The target is an ABM domain-containing protein: MLTVLAEICIRPGRRNAVLRAIEELTPVVLAEEGCGSYQALIDHKAQTPWKQHSPHSIFMVEHWVSLRHLEQHQQASHMENHRAAIRDDVIDVKIFVLEPAVK

The starting nanobody, numbered sequentially along its chain: EVKLVESGGGLVQPGGSLRLSCAASGFTFRLFYMGWYRQTPGKQRDLVADISLGGSTYYGDSVKGRFTISRDNTKNTVYLQMNSLKPEDTAVYYCAAAENFYGVPSYWGQGTQVTVSS

Predicted starting complex, target first:
């Protein structure tokens, strides 16, 4: 089981539109073979010194059975359509593909 | 070390054609989005075209129907066929590579000049 963490930096003013696109996309992704979970998160409004502030970012937390399933997901037509739809809204991205380190 | 080397730029008359090539090394080419961007003085780099791992293409509105992006994964090369060139297409053209699903470039070539004039 792989965990994907991604921070997607969105052009100021566009985050809600991208969140709506992800809301429509999510049921399709959850139906993919090997998808364990697919969730979009945003920065909590809490103001504390130990917390990073990412007011223009969407964070993805995903679980996939295997790397092959994740690669099939990335090449799926609904994902290519999604990328095209949000192309002008995304200004930067960081992606981590992780595995359990402690049992 | 990632390297992107553009070639095929030059001077061409309006209505002419030019084919740009970008030779890539230092990464697993078939797993990357590849793209062409262009920049005129005083402006940011604009997306001209990109091509996904699976071969899906995207074109900027000003070049749609005139330019064609393609890739050859056996030669680690991406191409831009530019037809019906206009003076407005004059720019430095950059090859770009992105290792992420969103196609945001992480690597850039040094650019090749394309000049369209009488």
């Amino acid at each position: 089981m792989l965990t994907v963490l991604a921070e997607i930096c969105i052009r100021p003013g566009r985050r809600n539109a991208v969140l709506r696109a992800i809301e429509e996309l999510t049921p399709v992704v959850l139906a993919e073979e090997g998808c364990g979970s697919y969730q979009a998160l945003i920065d909590h409004k809490a103001q504390t010194p130990w917390k990073q502030h990412s007011p223009h970012s969407i964070f993805m937390v995903e679980h996939w059975v295997s790397l092959r399933h994740l690669e099939q997901h990335q090449q799926a037509s609904h994902m290519e359509n999604h990328r095209a739809a949000i192309r002008d809204d995304v200004i930067d991205v960081k992606i981590f593909v992780l595995e359990p380190a402690v049992k | 070390e990632v390297k992107l080397v553009e070639s095929g730029g030059g001077l061409v008359q309006p209505g002419g054609s030019l084919r740009l090539s970008c030779a890539a090394s230092g990464f697993t080419f078939r797993l990357f989005y590849m793209g062409w961007y262009r920049q005129t003085p005083g402006k940011q780099r604009d997306l001209v075209a990109d091509i996904s791992l699976g071969g899906s293409t995207y074109y900027g509105d000003s070049v749609k129907g005139r330019f064609t992006i393609s890739r050859d994964n056996t030669k680690n090369t991406v191409y831009l066929q530019m037809n019906s060139l206009k003076p407005e297409d004059t720019a430095v053209y950059y090859c770009a590579a992105a290792e992420n699903f969103y196609g945001v470039p992480s690597y850039w070539g040094q650019g090749t000049q394309v000049t369209v004039s009488s």

All structures here are computer models, and every effect on binding is predicted from them rather than measured.

Round 1 makes the binder edits Tyr33→Trp/Asp50→Tyr/Tyr58→Ala, the first in CDR1 and the others in CDR2. The starting design has no reliable placement on the target, so the old residues cannot be assigned contacts. Computed binding goes down, and the starting design remains the parent, meaning the best design so far, from which each variant is made. The variant's placement is also uncertain, leaving no contacts to explain the loss.

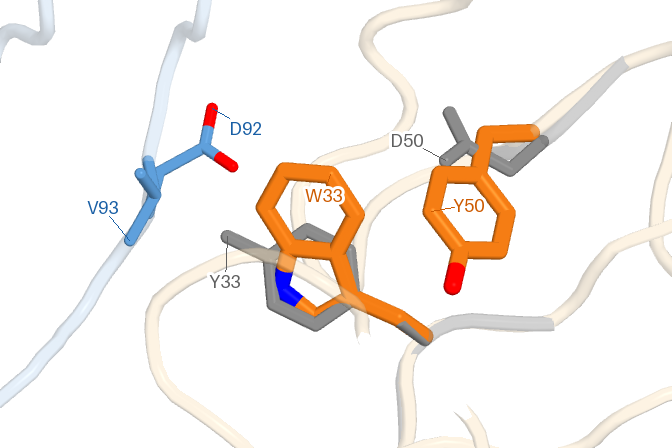
Tyr33→Trp/Asp50→Tyr near target Asp92 and Val93, with the parent laid onto the new pose, old side chains in gray, new ones in orange and target residues in blue. These views use one predicted model apiece and draw its polar contacts as dashes; a bond that most other predictions lack is treated as absent in the text.

Round 2 tries Leu31→Ile/Tyr58→Phe, moving a side-chain branch in CDR1 and removing a hydroxyl in CDR2, at positions with no known partners. Computed binding is essentially unchanged, and the parent stays. With neither design convincingly docked, this says little about what either position prefers.

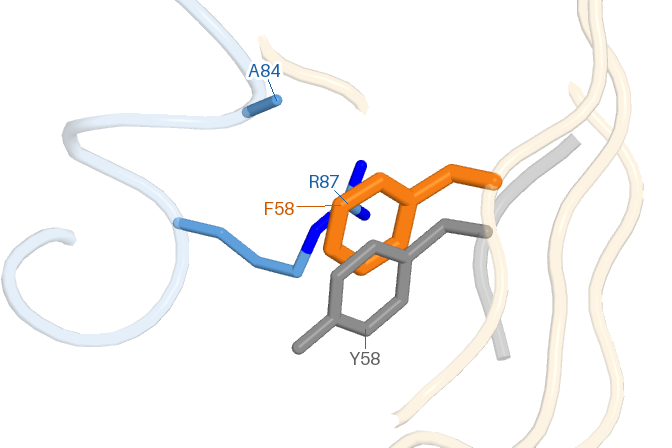
Tyr58→Phe beside target Ala84 and Arg87.

Round 3 turns to CDR3 with Phe101→Leu/Tyr102→Trp, replacing one aromatic ring with an aliphatic group and enlarging its neighbour. Their contacts in the parent are unknown. The pair is predicted to be harmful and is dropped. No dependable pose emerges to show which edit is responsible.

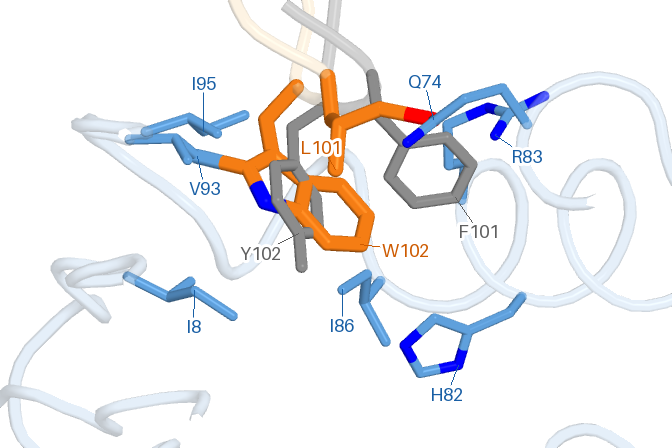
Phe101→Leu/Tyr102→Trp among target Ile8, Gln74, Arg83, Ile86, Val93 and Ile95.

In round 4, Leu53→His/Tyr102→Thr/Val104→Ile puts a polar ring in CDR2, removes a ring from CDR3 and adds a carbon nearby, again with no established contacts to go on. The modelled interface deteriorates, so the parent is kept. The binding geometry is still too uncertain to supply a reason.

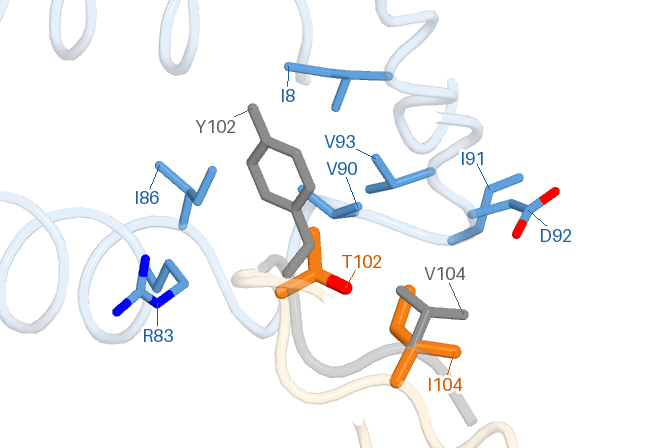
Tyr102→Thr/Val104→Ile with target Ile8, Ile86, Val90, Asp92 and Val93.

Round 5 combines Leu53→Asn/Asn100→Ile/Tyr102→Ile, making CDR2 more polar and CDR3 more aliphatic at positions whose partners are undefined. Predicted binding falls and the edits are discarded. This variant also fails to settle into a trustworthy pose, so the cause is unclear.

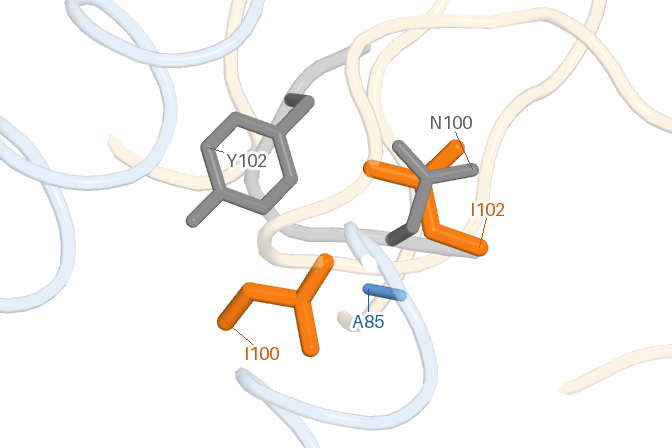
Asn100→Ile/Tyr102→Ile near target Ala85, with the parent laid onto the new pose.

Round 6 tests Leu53→Thr/Phe101→Tyr/Val104→Leu on the same unplaced parent, introducing two hydroxyls and lengthening a hydrophobic side chain. The set is predicted to be harmful and is not kept. Once more the model offers no reliable contacts to interpret.

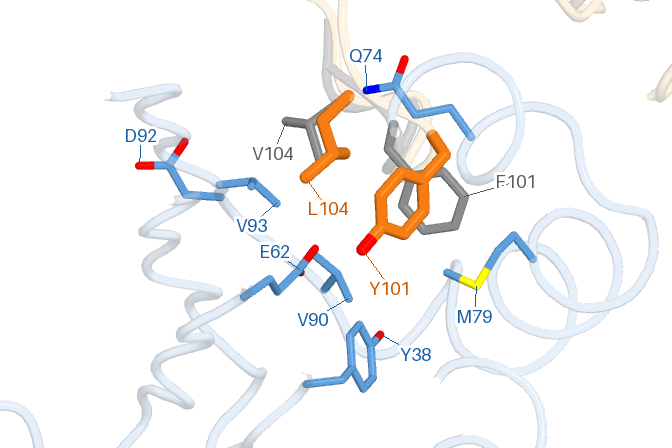
Phe101→Tyr/Val104→Leu with target Tyr38, Glu62, Gln74, Met79, Asp92 and Val93.

Round 7 makes Tyr33→Val/Ser56→Ile, shrinking a CDR1 aromatic and giving CDR2 a branched hydrophobic group. Neither old residue has assignable contacts. The modelled interface improves, and this variant becomes the parent. There is now a credible pose, in which binder Ile56 rests against target Glu80 and binder Val33 just grazes target Arg83, both on a helical stretch. Isoleucine may cover the nonpolar stem of the glutamate, while valine may leave more room for the helix, but the two contributions cannot be separated.

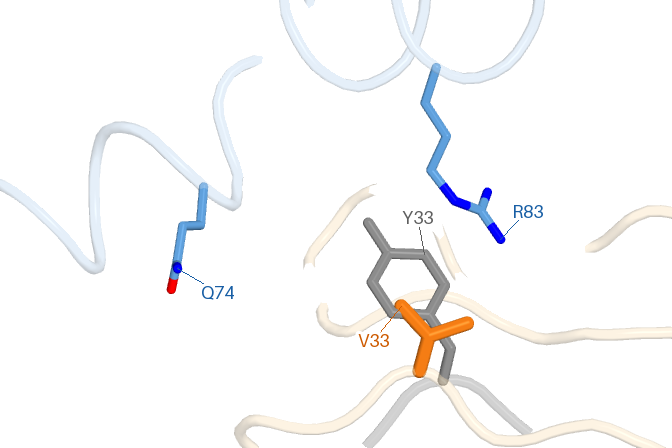
Tyr33→Val near target Gln74 and Arg83.

Round 8 tries Ser52→Thr/Leu53→Val in CDR2. In the parent, binder Ser52 hydrogen-bonds to target Glu80, and binder Leu53 lies against target Gln75. Computed binding goes down and the parent stands. The pose becomes uncertain again. The extra methyl at 52 could crowd the helix, or the shorter valine could fall short of the glutamine.

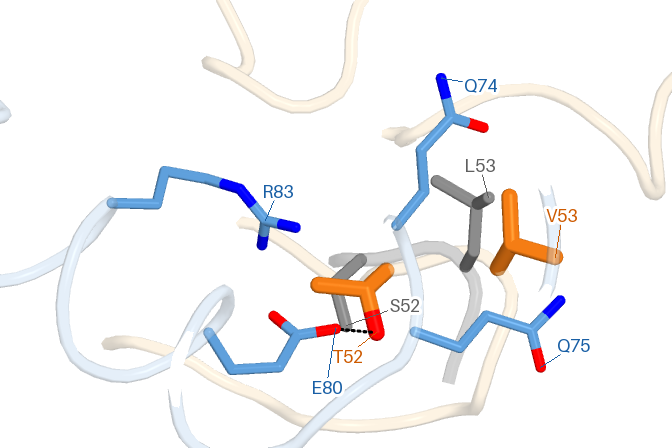
Ser52→Thr/Leu53→Val with target Gln74, Gln75, Glu80 and Arg83.

Round 9 edits all three loops with Leu31→Phe/Tyr58→Val/Asn100→Gly. The leucine touches target Glu71, the tyrosine leans on target Arg87, and the asparagine sits against target strand residues Val93 and Ile95. The modelled interface deteriorates sharply, and the variant is set aside. It has no dependable pose. Trimming positions 58 and 100 plausibly removes support at separate parts of the site, although the larger ring at 31 may also interfere.

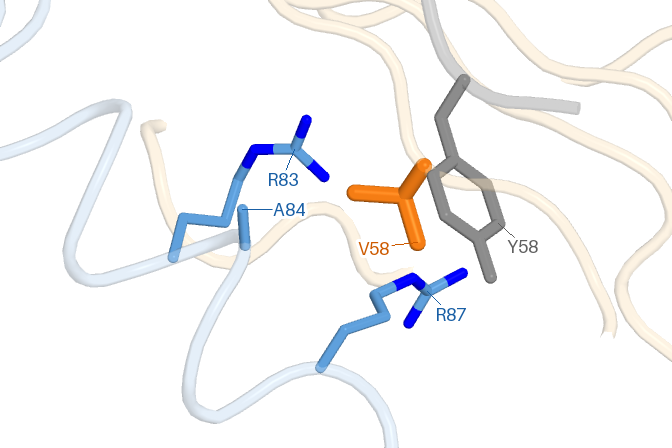
Tyr58→Val beside target Arg83, Ala84 and Arg87.

Round 10 is the single edit Asp50→Tyr. This CDR2 aspartate forms salt bridges with target Arg83 and Arg87. Computed binding drops steeply, so the aspartate stays. The variant can no longer be placed with confidence. The two arginines lie about a helical turn apart, where one carboxylate can engage both, and a bulky neutral ring probably fits poorly while leaving their charge uncompensated.

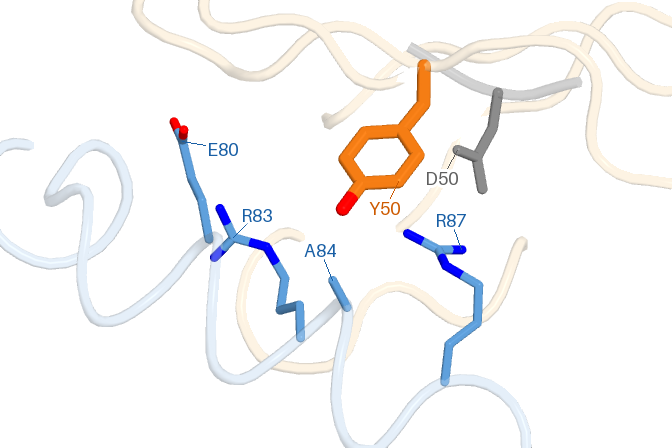
Asp50→Tyr with target Glu80, Arg83, Ala84 and Arg87.

Round 11 makes Ser52→Ile/Asn100→Arg/Phe101→Leu. The serine bonds to target Glu80 and the asparagine contacts target Val93 and Ile95. The phenylalanine nestles against target Gln74 and Met79, with a backbone hydrogen bond to target Arg83. These edits are predicted to be very harmful, and none is retained. No clear pose survives. Added bulk at 52, a long charged side chain beside a hydrophobic strand and loss of the ring are all possible causes.

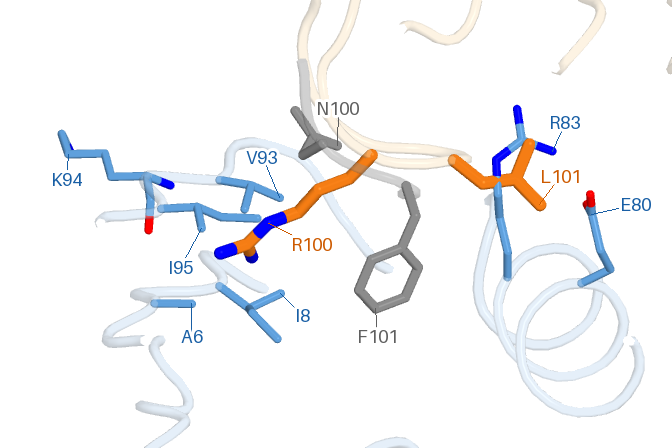
Asn100→Arg/Phe101→Leu near target Ile8, Arg83, Val93 and Ile95, with the variant laid onto the parent's pose.

Round 12 stays within CDR2, with Leu53→Ile/Thr57→Ala/Tyr58→His. The leucine contacts target Gln75, the threonine has no consistent partner, and the tyrosine rests on target Arg87. Computed binding goes up, making this the new parent. Binder Ile53 keeps the glutamine contact, and binder Ala57 still has no steady partner. Binder His58 lies against target Arg87 and Asp88, hydrogen-bonding to that aspartate and to the backbone of target Ala84.

Other contacts shift too. Binder framework residue Tyr37 gains a hydrogen bond to target Arg87, and the backbone of binder Gly54 gains one to target Glu80. Meanwhile, binder Asp61 comes close to the like-charged target Asp88, and binder Asn100 loses touch with target Ile95. The added hydrogen bonds may outweigh those costs, but no single edit can take the credit.

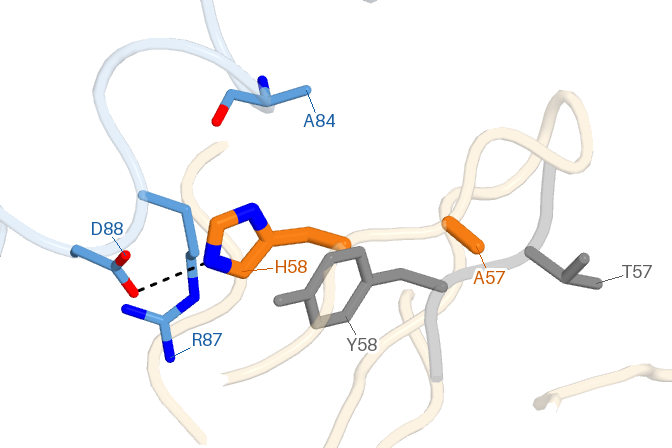
Thr57→Ala/Tyr58→His beside target Ala84, Arg87 and Asp88.

Round 13 tests Asn100→Ser/Phe101→Leu/Tyr102→Phe. The asparagine now touches target Val93, and the phenylalanine meets target Gln74, Met79 and Arg83. The tyrosine occupies a hydrophobic patch formed by target Ile8, Ile86, Val93 and Ile95. A large fall in computed binding follows, and the parent is unchanged. Although each substitution looks mild, the pose becomes unreliable. All three remove atoms, so the loop may no longer fill this surface.

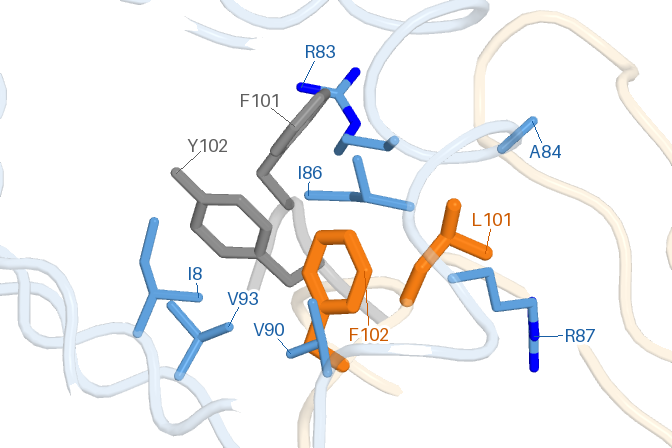
Phe101→Leu/Tyr102→Phe among target Ile8, Arg83, Ile86, Arg87 and Val93.

Round 14 isolates Asn100→Gly, removing the side chain that meets target Val93. The modelled interface deteriorates badly, and the edit is rejected. The pose is lost as well, which is more than that modest contact readily explains. Asparagine may help hold CDR3 in shape, whereas glycine lets the loop move more freely.

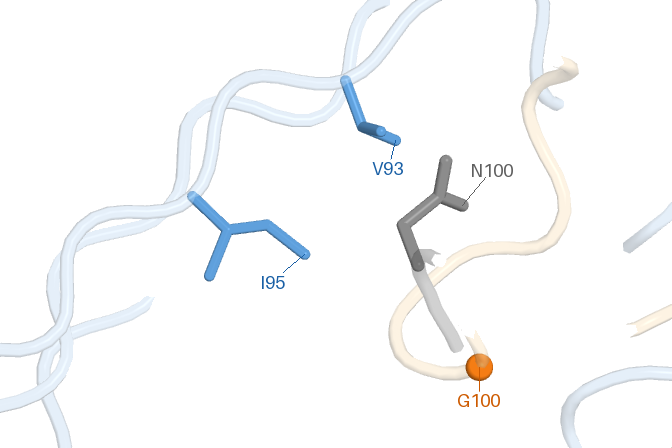
Asn100→Gly near target Val93 and Ile95, with the variant laid onto the parent's pose.

Round 15 makes Phe101→Arg alone, replacing the ring that sits against target Gln74, Met79 and Arg83. It is predicted to be strongly harmful, so phenylalanine is kept. The arginine's contacts cannot be trusted. A flat nonpolar ring probably suits the methionine and the stems of the neighbouring side chains, while arginine would bring a positive charge close to target Arg83.

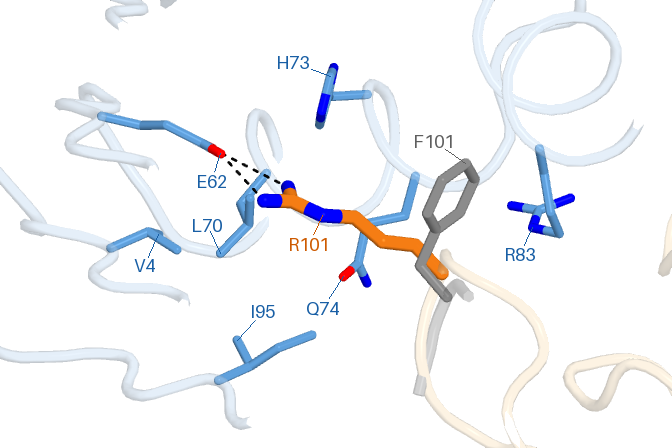
Phe101→Arg with target Glu62, Leu70, His73, Gln74 and Arg83.

Round 16 combines Ser52→Gly/His58→Tyr/Gly103→Pro. The serine hydrogen-bonds to target Glu80, the histidine engages target Ala84, Arg87 and Asp88, and the CDR3 glycine bonds through its backbone to target Arg87. Computed binding goes down a long way, and the parent holds. There is no convincing pose to inspect. Proline restricts the backbone and lacks an amide hydrogen, making it a plausible culprit, but this round alone cannot separate the three edits.

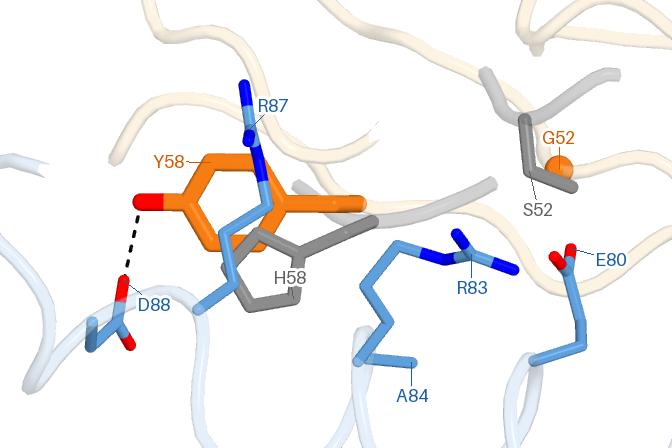
Ser52→Gly/His58→Tyr with target Glu80, Arg83, Ala84, Arg87 and Asp88.

Round 17 tries Ile51→Gln/Gly54→Lys in CDR2. The isoleucine makes no lasting target contact, while the glycine's backbone bonds to target Glu80. The modelled interface deteriorates, and both edits are dropped. Binder Lys54 does touch target Gln75 and Glu80 and bonds to the glutamine's backbone, but binder His58 loses its hydrogen bond to target Ala84. Either edit may shift the loop enough to cancel the value of the new contacts.

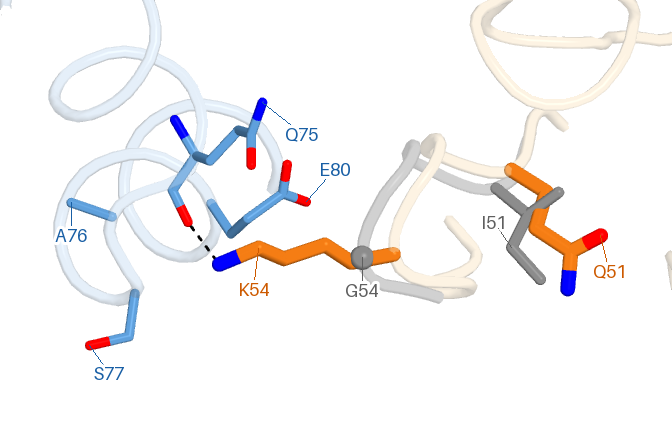
Ile51→Gln/Gly54→Lys near target Gln75, Ala76, Ser77 and Glu80.

Round 18 takes Ser52→Gly by itself, deleting the hydroxyl that bonds to target Glu80. Computed binding goes up substantially, and the variant becomes the parent. Binder Gly52 only brushes target Glu80 and Arg83, but binder Val33 now sits properly against that arginine, and binder Asp61 is no longer close to target Asp88. Removing the side chain seems to let the helix seat better, a gain worth more than the hydrogen bond. That fits the predicted losses in variants carrying the larger threonine or isoleucine here, and suggests that the trouble in round 16 came from the accompanying edits.

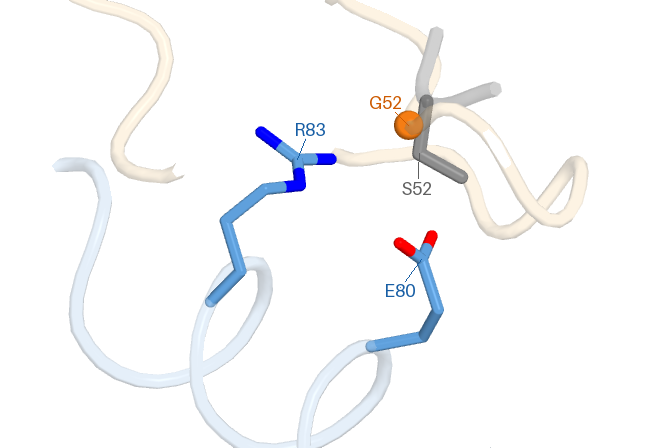
Ser52→Gly beside target Glu80 and Arg83.

Round 19 makes His58→Tyr/Glu99→Asn/Ser106→Asn. The histidine touches target Ala84 and Arg87, with hydrogen bonds to the alanine's backbone and to target Asp88. Neither CDR3 residue has a regular target partner. The combination is predicted to be helpful and is carried forward. Binder Tyr58 gives up the backbone bond but lies along target Arg87 and Asp88, still bonding to the aspartate, and binder Tyr102 gains a backbone hydrogen bond to target Arg87. The new asparagines make no steady target contacts, so any contribution is probably indirect, through loop shape or charge. The credit cannot be divided, but the compatibility of binder Gly52 and Tyr58 here points further toward proline as the problem in round 16.

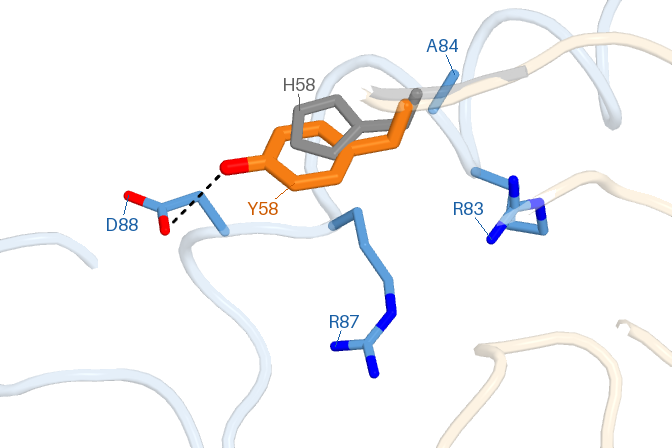
His58→Tyr with target Arg83, Ala84, Arg87 and Asp88.

The round 19 design is the best overall, with a confidently modelled interface and computed binding far above that of the start. It carries Tyr33→Val/Ser52→Gly/Leu53→Ile/Ser56→Ile/Thr57→Ala/Glu99→Asn/Ser106→Asn, with position 58 back at its original tyrosine.

Its sequence is: EVKLVESGGGLVQPGGSLRLSCAASGFTFRLFVMGWYRQTPGKQRDLVADIGIGGIAYYGDSVKGRFTISRDNTKNTVYLQMNSLKPEDTAVYYCAAANNFYGVPNYWGQGTQVTVSS

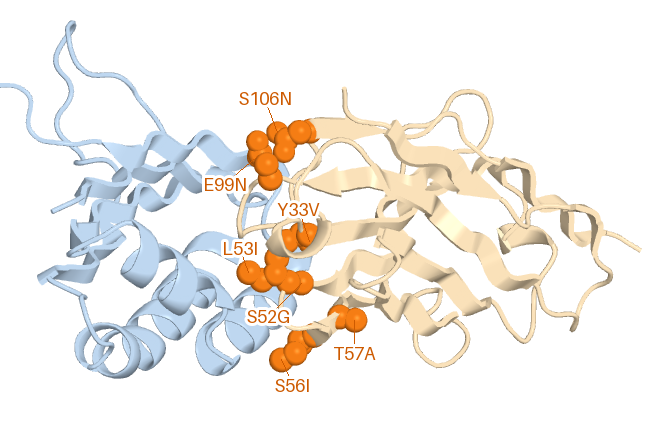
The whole final complex, with the target in pale blue, the binder in pale orange and side chains that differ from the start as orange spheres.

The predictions favor a binder that surrounds the target's helical Arg83 and Arg87. A carboxylate at binder position 50 pairs with both, and a compact valine at 33 rests against the first. The second is held by binder framework residues Tyr37 and Leu47 and the backbone of binder Tyr102 and Gly103. At binder position 58, a ring capable of hydrogen bonding, tyrosine or histidine, also reaches target Asp88. Near target Gln75 and Glu80, the models prefer a CDR2 with glycine at 52 and 54 and aliphatic side chains such as isoleucine at 53 and 56.

In CDR3, they favor keeping binder Phe101 against target Gln74 and Met79, binder Tyr102 on the hydrophobic patch of target Ile8, Ile86, Val93 and Ile95, and binder Asn100 and Val104 along the strand around target Val93. The clearest binder edits to avoid, each predicted to be very harmful alone, are tyrosine at 50, glycine at 100 and arginine at 101. Larger side chains at 52 or 54, leucine at 101 and proline at 103 also look unfavorable, though that evidence comes only from combined edits.